Scientist: The target is a TetR/AcrR family transcriptional regulator from Actinomycetes: MLVERAATMLAAREPVSLRSLVAGTGVSTMAVYTHFDGMAGLWAEVRREGFLRLGDRLAQVPSTDDPVHDLAALGAAYQRSAAEHPDLYRAMFDAAHDLVDPAVASRSFDLLVDAAARAREAGRFAPDTDPLGVATRFWASGHGLAMLGLTGVLPAEVVQDQARQVSVAFCVHAGDDRERAERSVSAGWPVGPTAGPGGRS

The starting design is an 87-residue minibinder: SSREFRKLRDLVEELSEKLEELIDSIPFKDPEIKERFLSDFRRISRLFSELMRSVRPDRPPTDDEFDEIYFILGEYYYLAALLLYLR

Predicted complex (target, then binder):
């Protein structure tokens, strides 16, 4: 509750004091100081909790025998998480002006690195592929697209389409066959019923 | 198709303009950091210029040309992610 509450207030740029945060929750300001070392400690915990939740969500994506499918499925889960919790997503990155790199979300990033390494071992990516470099490009482009969507620069449907197409391009650039990459990405990141009951083909 | 490729070209051009404006609008405290962003921006812009020189108007774009323009878009989205942290 406090994590989501603080994330919502931070994203809305509301004046935040320890008293206003805990008002009506039954938590005393002293209890927050005891557990979080004041507001600075609380904000650090909110950001860390946001990254942990993202990592847990991505860890629930099943690994398959198709590592390119798995990369796409991780991308889809990433975009879904950002859209479902936009205030928390913004708070995770807004308070991190010290240029938080992908290692801060280490579990999420490790899943991308693992899938890229498996793609190299399977011969989908070139033998000299750097899985860290691939994972970095997937994460960074996904984050940029999510923020462009949340800030209203790009429509949500454009964000989804661009994320899928960029994923194919990154895989082909890493050595994958274009038609295989397209099939794998389509399977891992289907054009979705998450857009609602529209039923469009 | 040629129509799809032209839409992507237009998107790259629009993103390029918006990212250049964003770099110019950020009050960088360290001019070396600003120069790093400009260097990345110029590198991606060069990739795009090279692609546009190689594209033939008398034939449909190739699969390699589609792969390359999407790669360039991905590079611009990467740059956008870093710049949006600084706002």
């Amino acid at each position: 509750m406090l994590v989501e509450r603080a994330a919502t207030m931070l994203a809305a740029r509301e004046p935040v004091s320890l008293r206003s945060l805990v008002a009506g929750t039954g938590v005393s300001t002293m209890a927050v100081y005891t557990h979080f070392d004041g507001m600075a400690g609380l904000w650090a915990e909110v950001r860390r909790e946001g990254f942990l939740r993202l990592g847990d969500r991505l860890a629930q994506v099943p690994s398959t025998d198709d590592p390119v499918h798995d990369l796409a499925a991780l991308g889809a889960a990433y975009q879904r998480s950002a859209a479902e919790h936009p205030d928390l997503y913004r708070a995770m990155f807004d308070a991190a002006h010290d240029l938080v790199d992908p290692a801060v979300a280490s579990r999420s990033f490790d899943l991308l690195v693992d899938a890229a390494a498996r793609a190299r071992e399977a011969g989908r990516f070139a033998p000299d592929t750097d899985p860290l470099g691939v994972a970095t490009r997937f994460w960074a482009s996904g984050h940029g697209l999510a923020m462009l969507g949340l800030t209203g620069v790009l429509p949500a449907e454009v964000v989804q389409d661009q994320a899928r197409q960029v994923s194919v391009a990154f895989c082909v650039h890493a050595g994958d066959d274009r038609e295989r990459a397209e099939r794998s990405v389509s399977a891992g990141w289907p054009v979705g019923p998450t857009a609602g009951p529209g039923g469009r083909s | 198709s040629s129509r799809e490729f032209r839409k992507l070209r237009d998107l790259v051009e629009e993103l390029s303009e918006k990212l250049e404006e964003l770099i110019d609008s950020i009050p960088f405290k360290d001019p070396e950091i600003k120069e790093r962003f400009l260097s990345d921006f110029r590198r991606i812009s060069r990739l795009f210029s090279e692609l546009m020189r190689s594209v033939r108007p008398d034939r449909p774009p190739t699969d390699d040309e589609f792969d390359e323009i999407y790669f360039i878009l991905g590079e611009y989205y990467y740059l956008a992610a870093l710049l949006l942290y600084l706002r």

What does the site look like?

Colleague: It is mostly helical, with hydrophobic side chains such as the target's Leu145, Leu148 and Phe170 alongside glutamines and arginines. The binder meets it through its third helix. Every structure and binding outcome here is computed, not measured.

Scientist: Could the binder mutation Glu75→Lys weaken the interaction?

Colleague: Yes, it is predicted to. Glu75 forms a salt bridge with target Arg137, whereas the mutant has no reliable modelled placement. Lysine probably turns that attraction into repulsion.

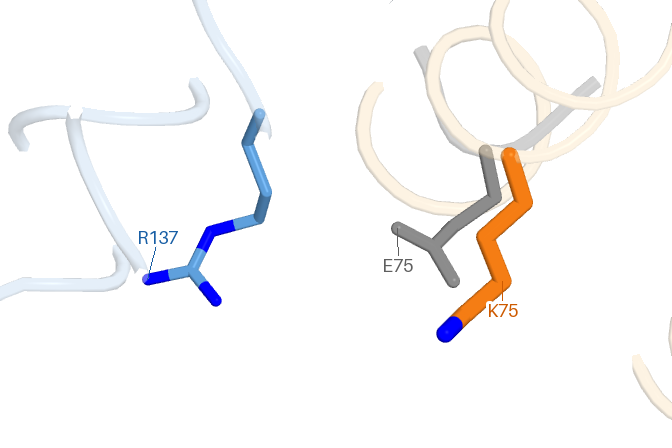
Glu75→Lys beside target Arg137, with the old side chain gray, the new one orange and target residues blue. Here and below, any dashes link polar atoms that lie close in one sampled model; the description keeps to bonds found in a majority of the models.

Scientist: In what direction, if any, would Arg87→Thr move binding?

Colleague: Predicted binding stays about level. Neither side chain makes lasting target contact from the binder's tail, although binder Asp67 gains contact with target Arg178. We keep the starting sequence as the working design.

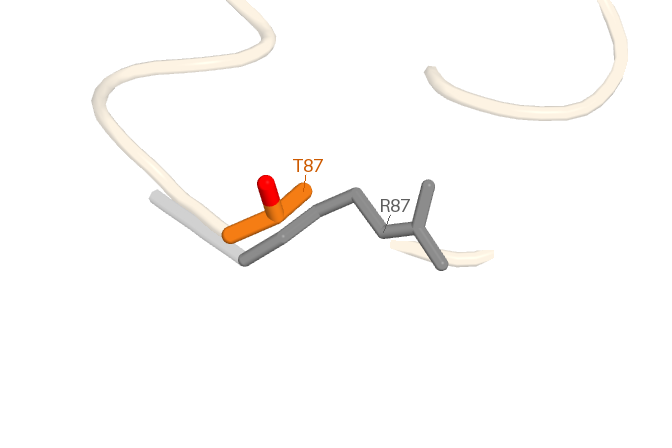
Arg87→Thr, with no target residue close enough to show.

Scientist: If I drop Gly74→Met from the panel, do I miss a better binder?

Colleague: No, predicted binding declines. Gly74 just grazes target Ser141, Val166 and Phe170, and the mutant's position is uncertain. There may be too little room for methionine.

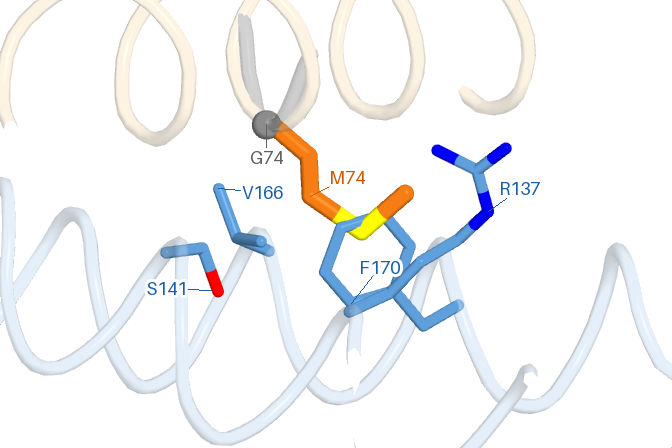
Gly74→Met overlaid on the earlier design's pose, with target Arg137, Ser141, Val166 and Phe170.

Scientist: Briefly, what is the expected effect of Tyr70→Ala?

Colleague: It is expected to diminish binding. Tyr70 rests against target Gln165, and with alanine no dependable complex emerges. A methyl group presumably cannot replace the ring's surface.

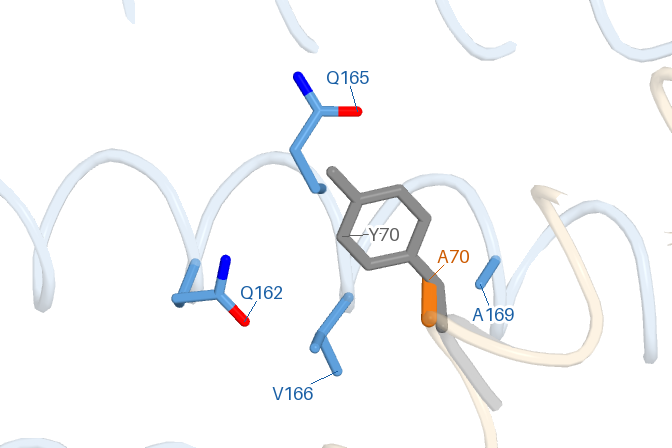
Tyr70→Ala overlaid on the earlier design's pose, with target Gln162, Gln165, Val166 and Ala169.

Scientist: Is complex formation favoured or disfavoured by Tyr70→Phe?

Colleague: Neither; the prediction is about the same. Phenylalanine keeps the contact with target Gln165 and also meets Gln162. The ring seems to matter more than the hydroxyl. Tyrosine stays.

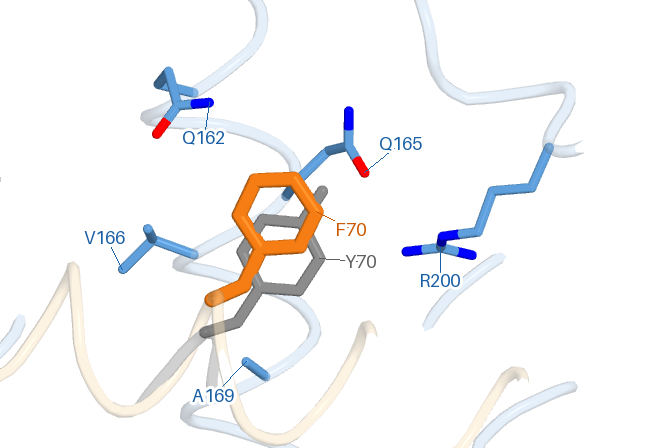
Tyr70→Phe with target Gln162, Gln165, Val166, Ala169 and Arg200.

Scientist: Could Phe71→Ala weaken the interaction?

Colleague: Yes, the predictions say it does. Phe71 lies against the rings of target Phe170 and His173. Alanine probably leaves a gap there, and the mutant cannot be placed with confidence.

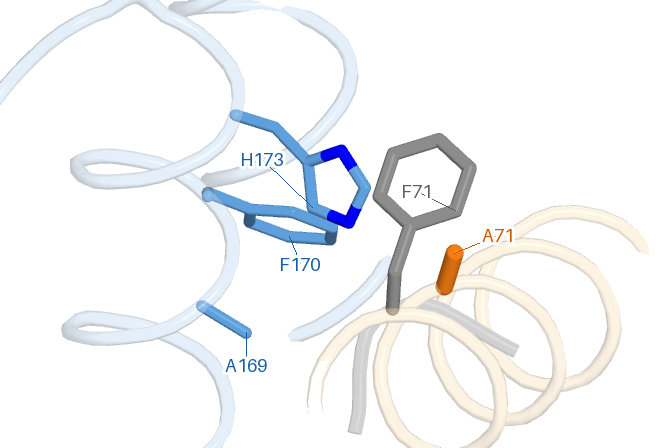
Phe71→Ala with target Ala169, Phe170 and His173.

Scientist: Which way would Phe71→Val move binding?

Colleague: Downward, as modelled, again without a trustworthy arrangement. Valine is hydrophobic but short and branched, so it may not reach the target rings that phenylalanine touches.

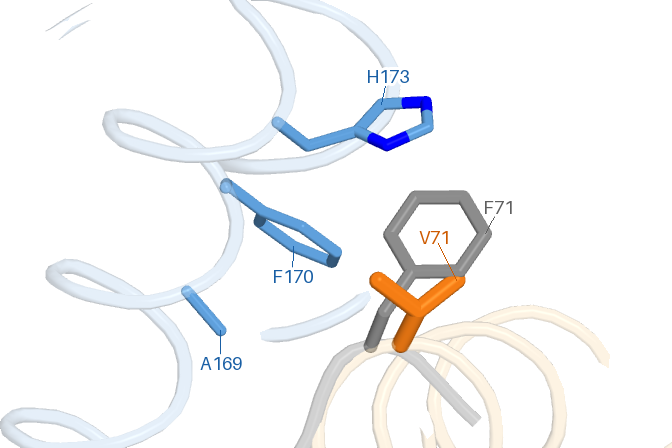
Phe71→Val with target Ala169, Phe170 and His173.

Scientist: I'm tempted to drop Phe71→Gln. Would I lose a better binder?

Colleague: No, drop it; computed binding falls and the docking is uncertain. Glutamine has more reach than valine, but its polar amide is probably a poor substitute for a ring against target Phe170 and His173.

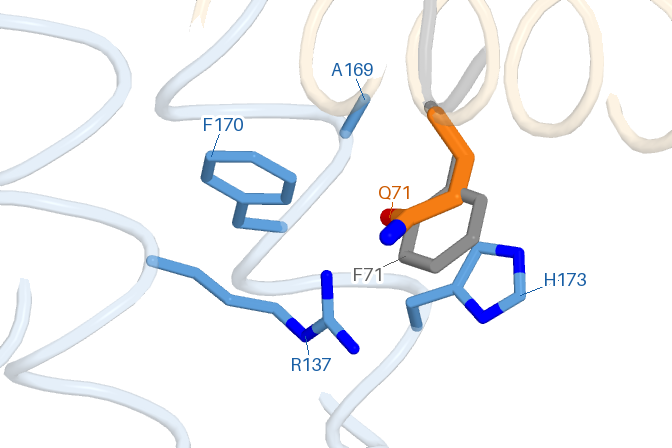
Phe71→Gln overlaid on the earlier design's pose, with target Arg137, Ala169, Phe170 and His173.

Scientist: For my report, what should I expect from Tyr77→Trp?

Colleague: Weaker predicted binding. Tyr77 nestles among target Ser141, Leu145, Leu148, Gln162 and Val166, and hydrogen-bonds to Gln162. Tryptophan gives no convincing complex, perhaps because it is bulkier and lacks that hydroxyl.

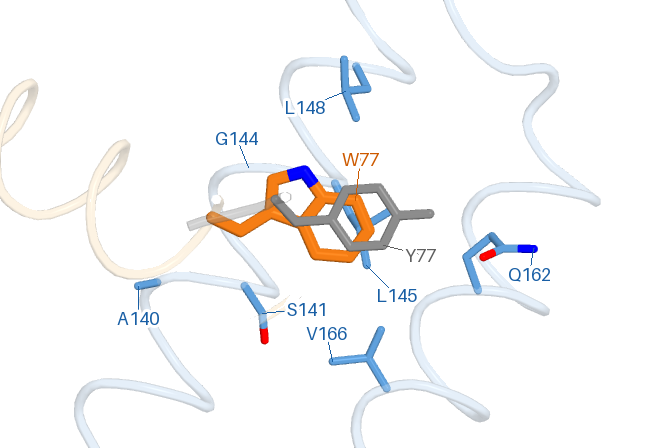
Tyr77→Trp with target Ala140, Ser141, Gly144, Leu145, Leu148, Gln162 and Val166.

Scientist: Does Leu73→Tyr favour or disfavour the complex?

Colleague: It disfavours it in the predictions. Leu73 only brushes target Gln162, and the mutant has no well-defined binding mode. Light contact need not mean room for a larger side chain.

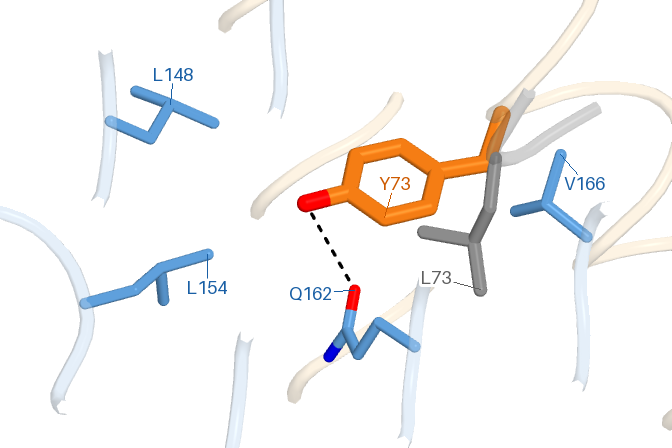
Leu73→Tyr with target Leu148, Leu154, Gln162 and Val166.

Scientist: Could Leu73→Lys weaken the interaction?

Colleague: Yes, it is expected to, and its placement is also unreliable. Lysine and tyrosine are both longer and more polar than leucine, which may be unwelcome, but leucine's faint contact with target Gln162 doesn't settle the cause.

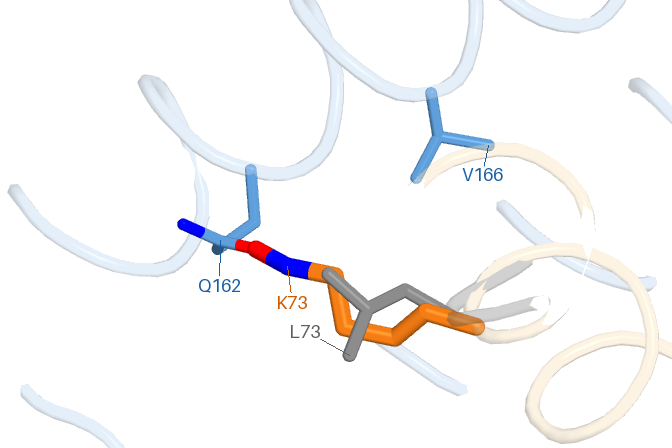
Leu73→Lys with target Gln162 and Val166.

Scientist: In what direction, if any, would Leu84→Tyr move binding?

Colleague: Sharply upward, by prediction. Leu84 skims target Met147 and Leu148, while tyrosine sits against Met147 and Thr151. Its broad ring probably covers surface that leucine hardly reaches. This mutant becomes the working design.

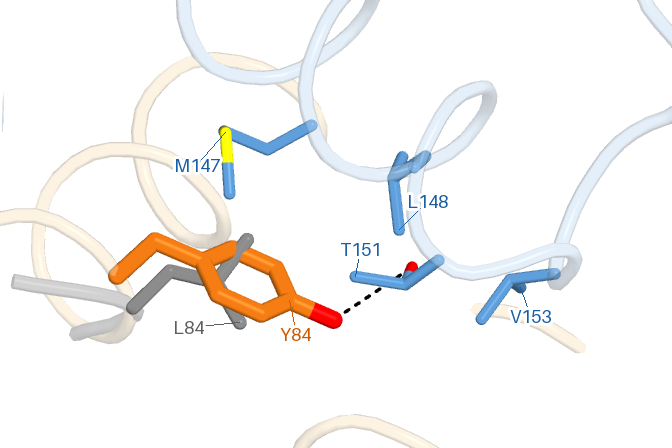
Leu84→Tyr with target Met147, Leu148, Thr151 and Val153.

Scientist: Would skipping Val55→Ile on that background mean missing a better binder?

Colleague: No, modelled binding declines. Neither residue makes persistent target contact from this binder loop, so the contacts don't explain the loss.

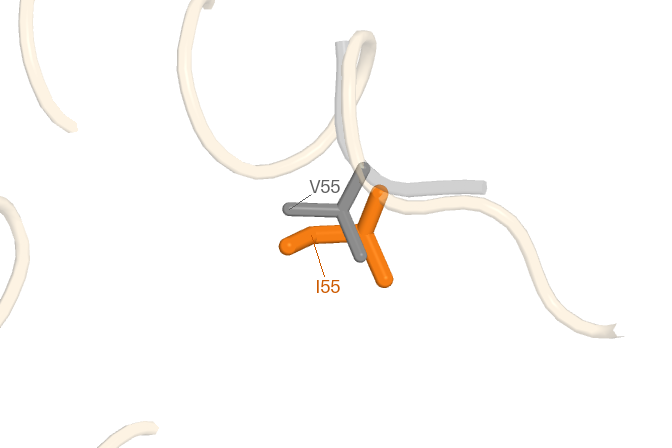
Val55→Ile, with no target residue near enough to show.

Scientist: In short, what is the expected effect of Phe71→Leu?

Colleague: It is expected to diminish binding greatly. In the working design, Phe71 touches target Arg137, Phe170 and His173; leucine retains only His173. Binder Glu75 also loses its salt bridge with target Arg137, though binder Tyr70 picks up target Ala169. As with the other replacements here, the missing aromatic ring is the likely cause.

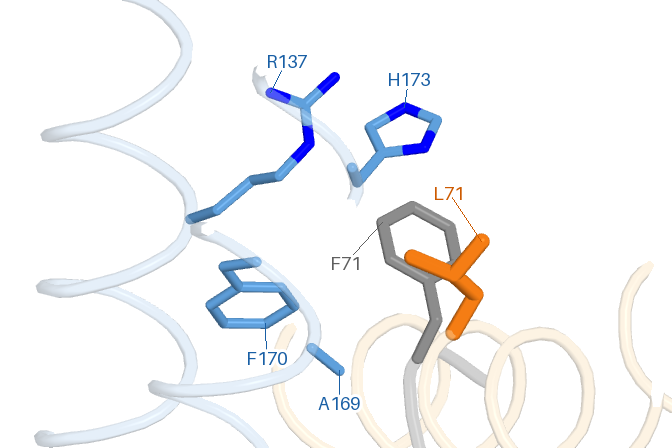
Phe71→Leu with target Arg137, Ala169, Phe170 and His173.

Scientist: Is complex formation favoured or disfavoured by Ala80→Ile?

Colleague: Favoured, according to the predictions. Both residues contact target Leu148, but the larger isoleucine plausibly buries more of that hydrophobic side chain. It joins Tyr84 in the working design.

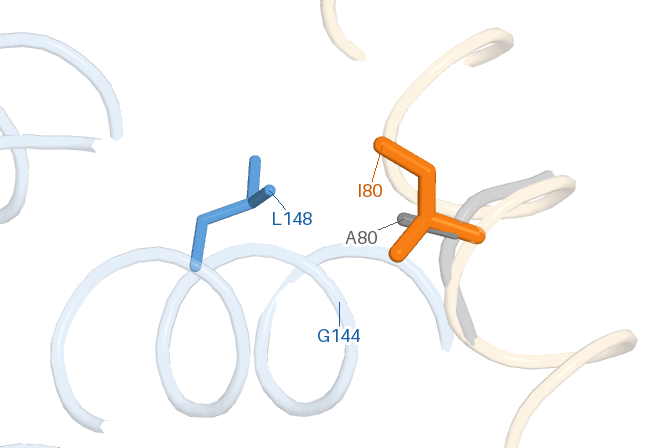
Ala80→Ile with target Gly144 and Leu148.

Scientist: Could Ala81→Gly weaken the interaction?

Colleague: Unlikely; it is predicted to strengthen it greatly, and we keep it. Ala81 presses on target Ala140 and His143, whereas glycine only lightly touches these and Gly144. Elsewhere, binder Leu11 gains contact with target Gln162, and binder Tyr78 with target Thr136. Binder Phe71 loses contact with target Arg137, and binder Arg43 comes near that same positive charge. Glycine usually costs helix stability, but removing the methyl may let the helices settle closer together.

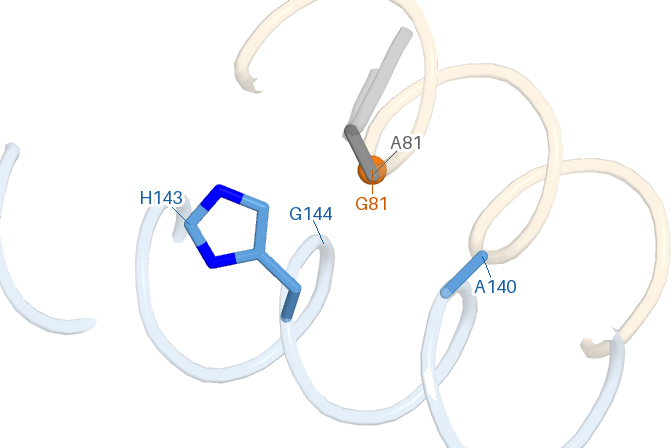
Ala81→Gly with target Ala140, His143 and Gly144.

Scientist: Which design is best overall?

Colleague: The one carrying Ala80→Ile/Ala81→Gly/Leu84→Tyr, which has a confidently modelled interface and far better predicted binding than the start: SSREFRKLRDLVEELSEKLEELIDSIPFKDPEIKERFLSDFRRISRLFSELMRSVRPDRPPTDDEFDEIYFILGEYYYLIGLLYYLR

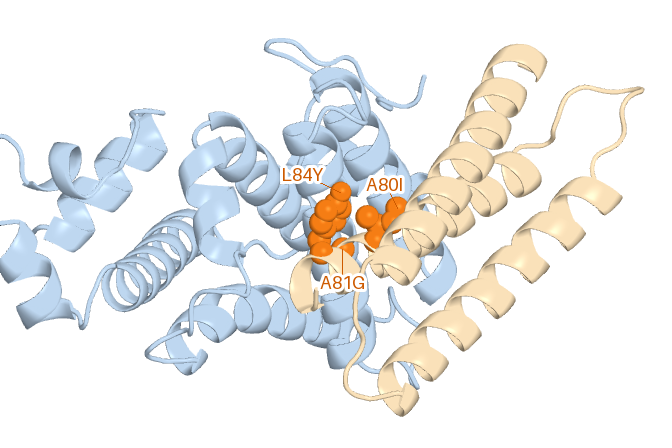
The final complex, target pale blue and binder pale orange, with side chains that differ from the start as orange spheres.

Scientist: So what does this target want from a binder?

Colleague: The predictions favour a helix that combines aromatic side chains with glycine at the apparently tight spots. On the binder, that means a ring at 70 against target Gln165, phenylalanine at 71 against target Phe170 and His173, and tyrosine at 77 hydrogen-bonding to target Gln162. Glycine suits 74 and 81, isoleucine at 80 covers target Leu148, and tyrosine at 84 meets target Met147.

Acidic residues complement the target's arginines: binder Glu75 pairs with target Arg137. In the final model, binder Asp63 and Asp67 also pair with target Arg178, and binder Tyr78 and Tyr85 add packing, though none of these is tested by mutation.

The predictions argue against lysine at 75, losing the ring at 70 or 71, methionine at 74, tryptophan at 77, tyrosine or lysine at 73, and isoleucine at 55.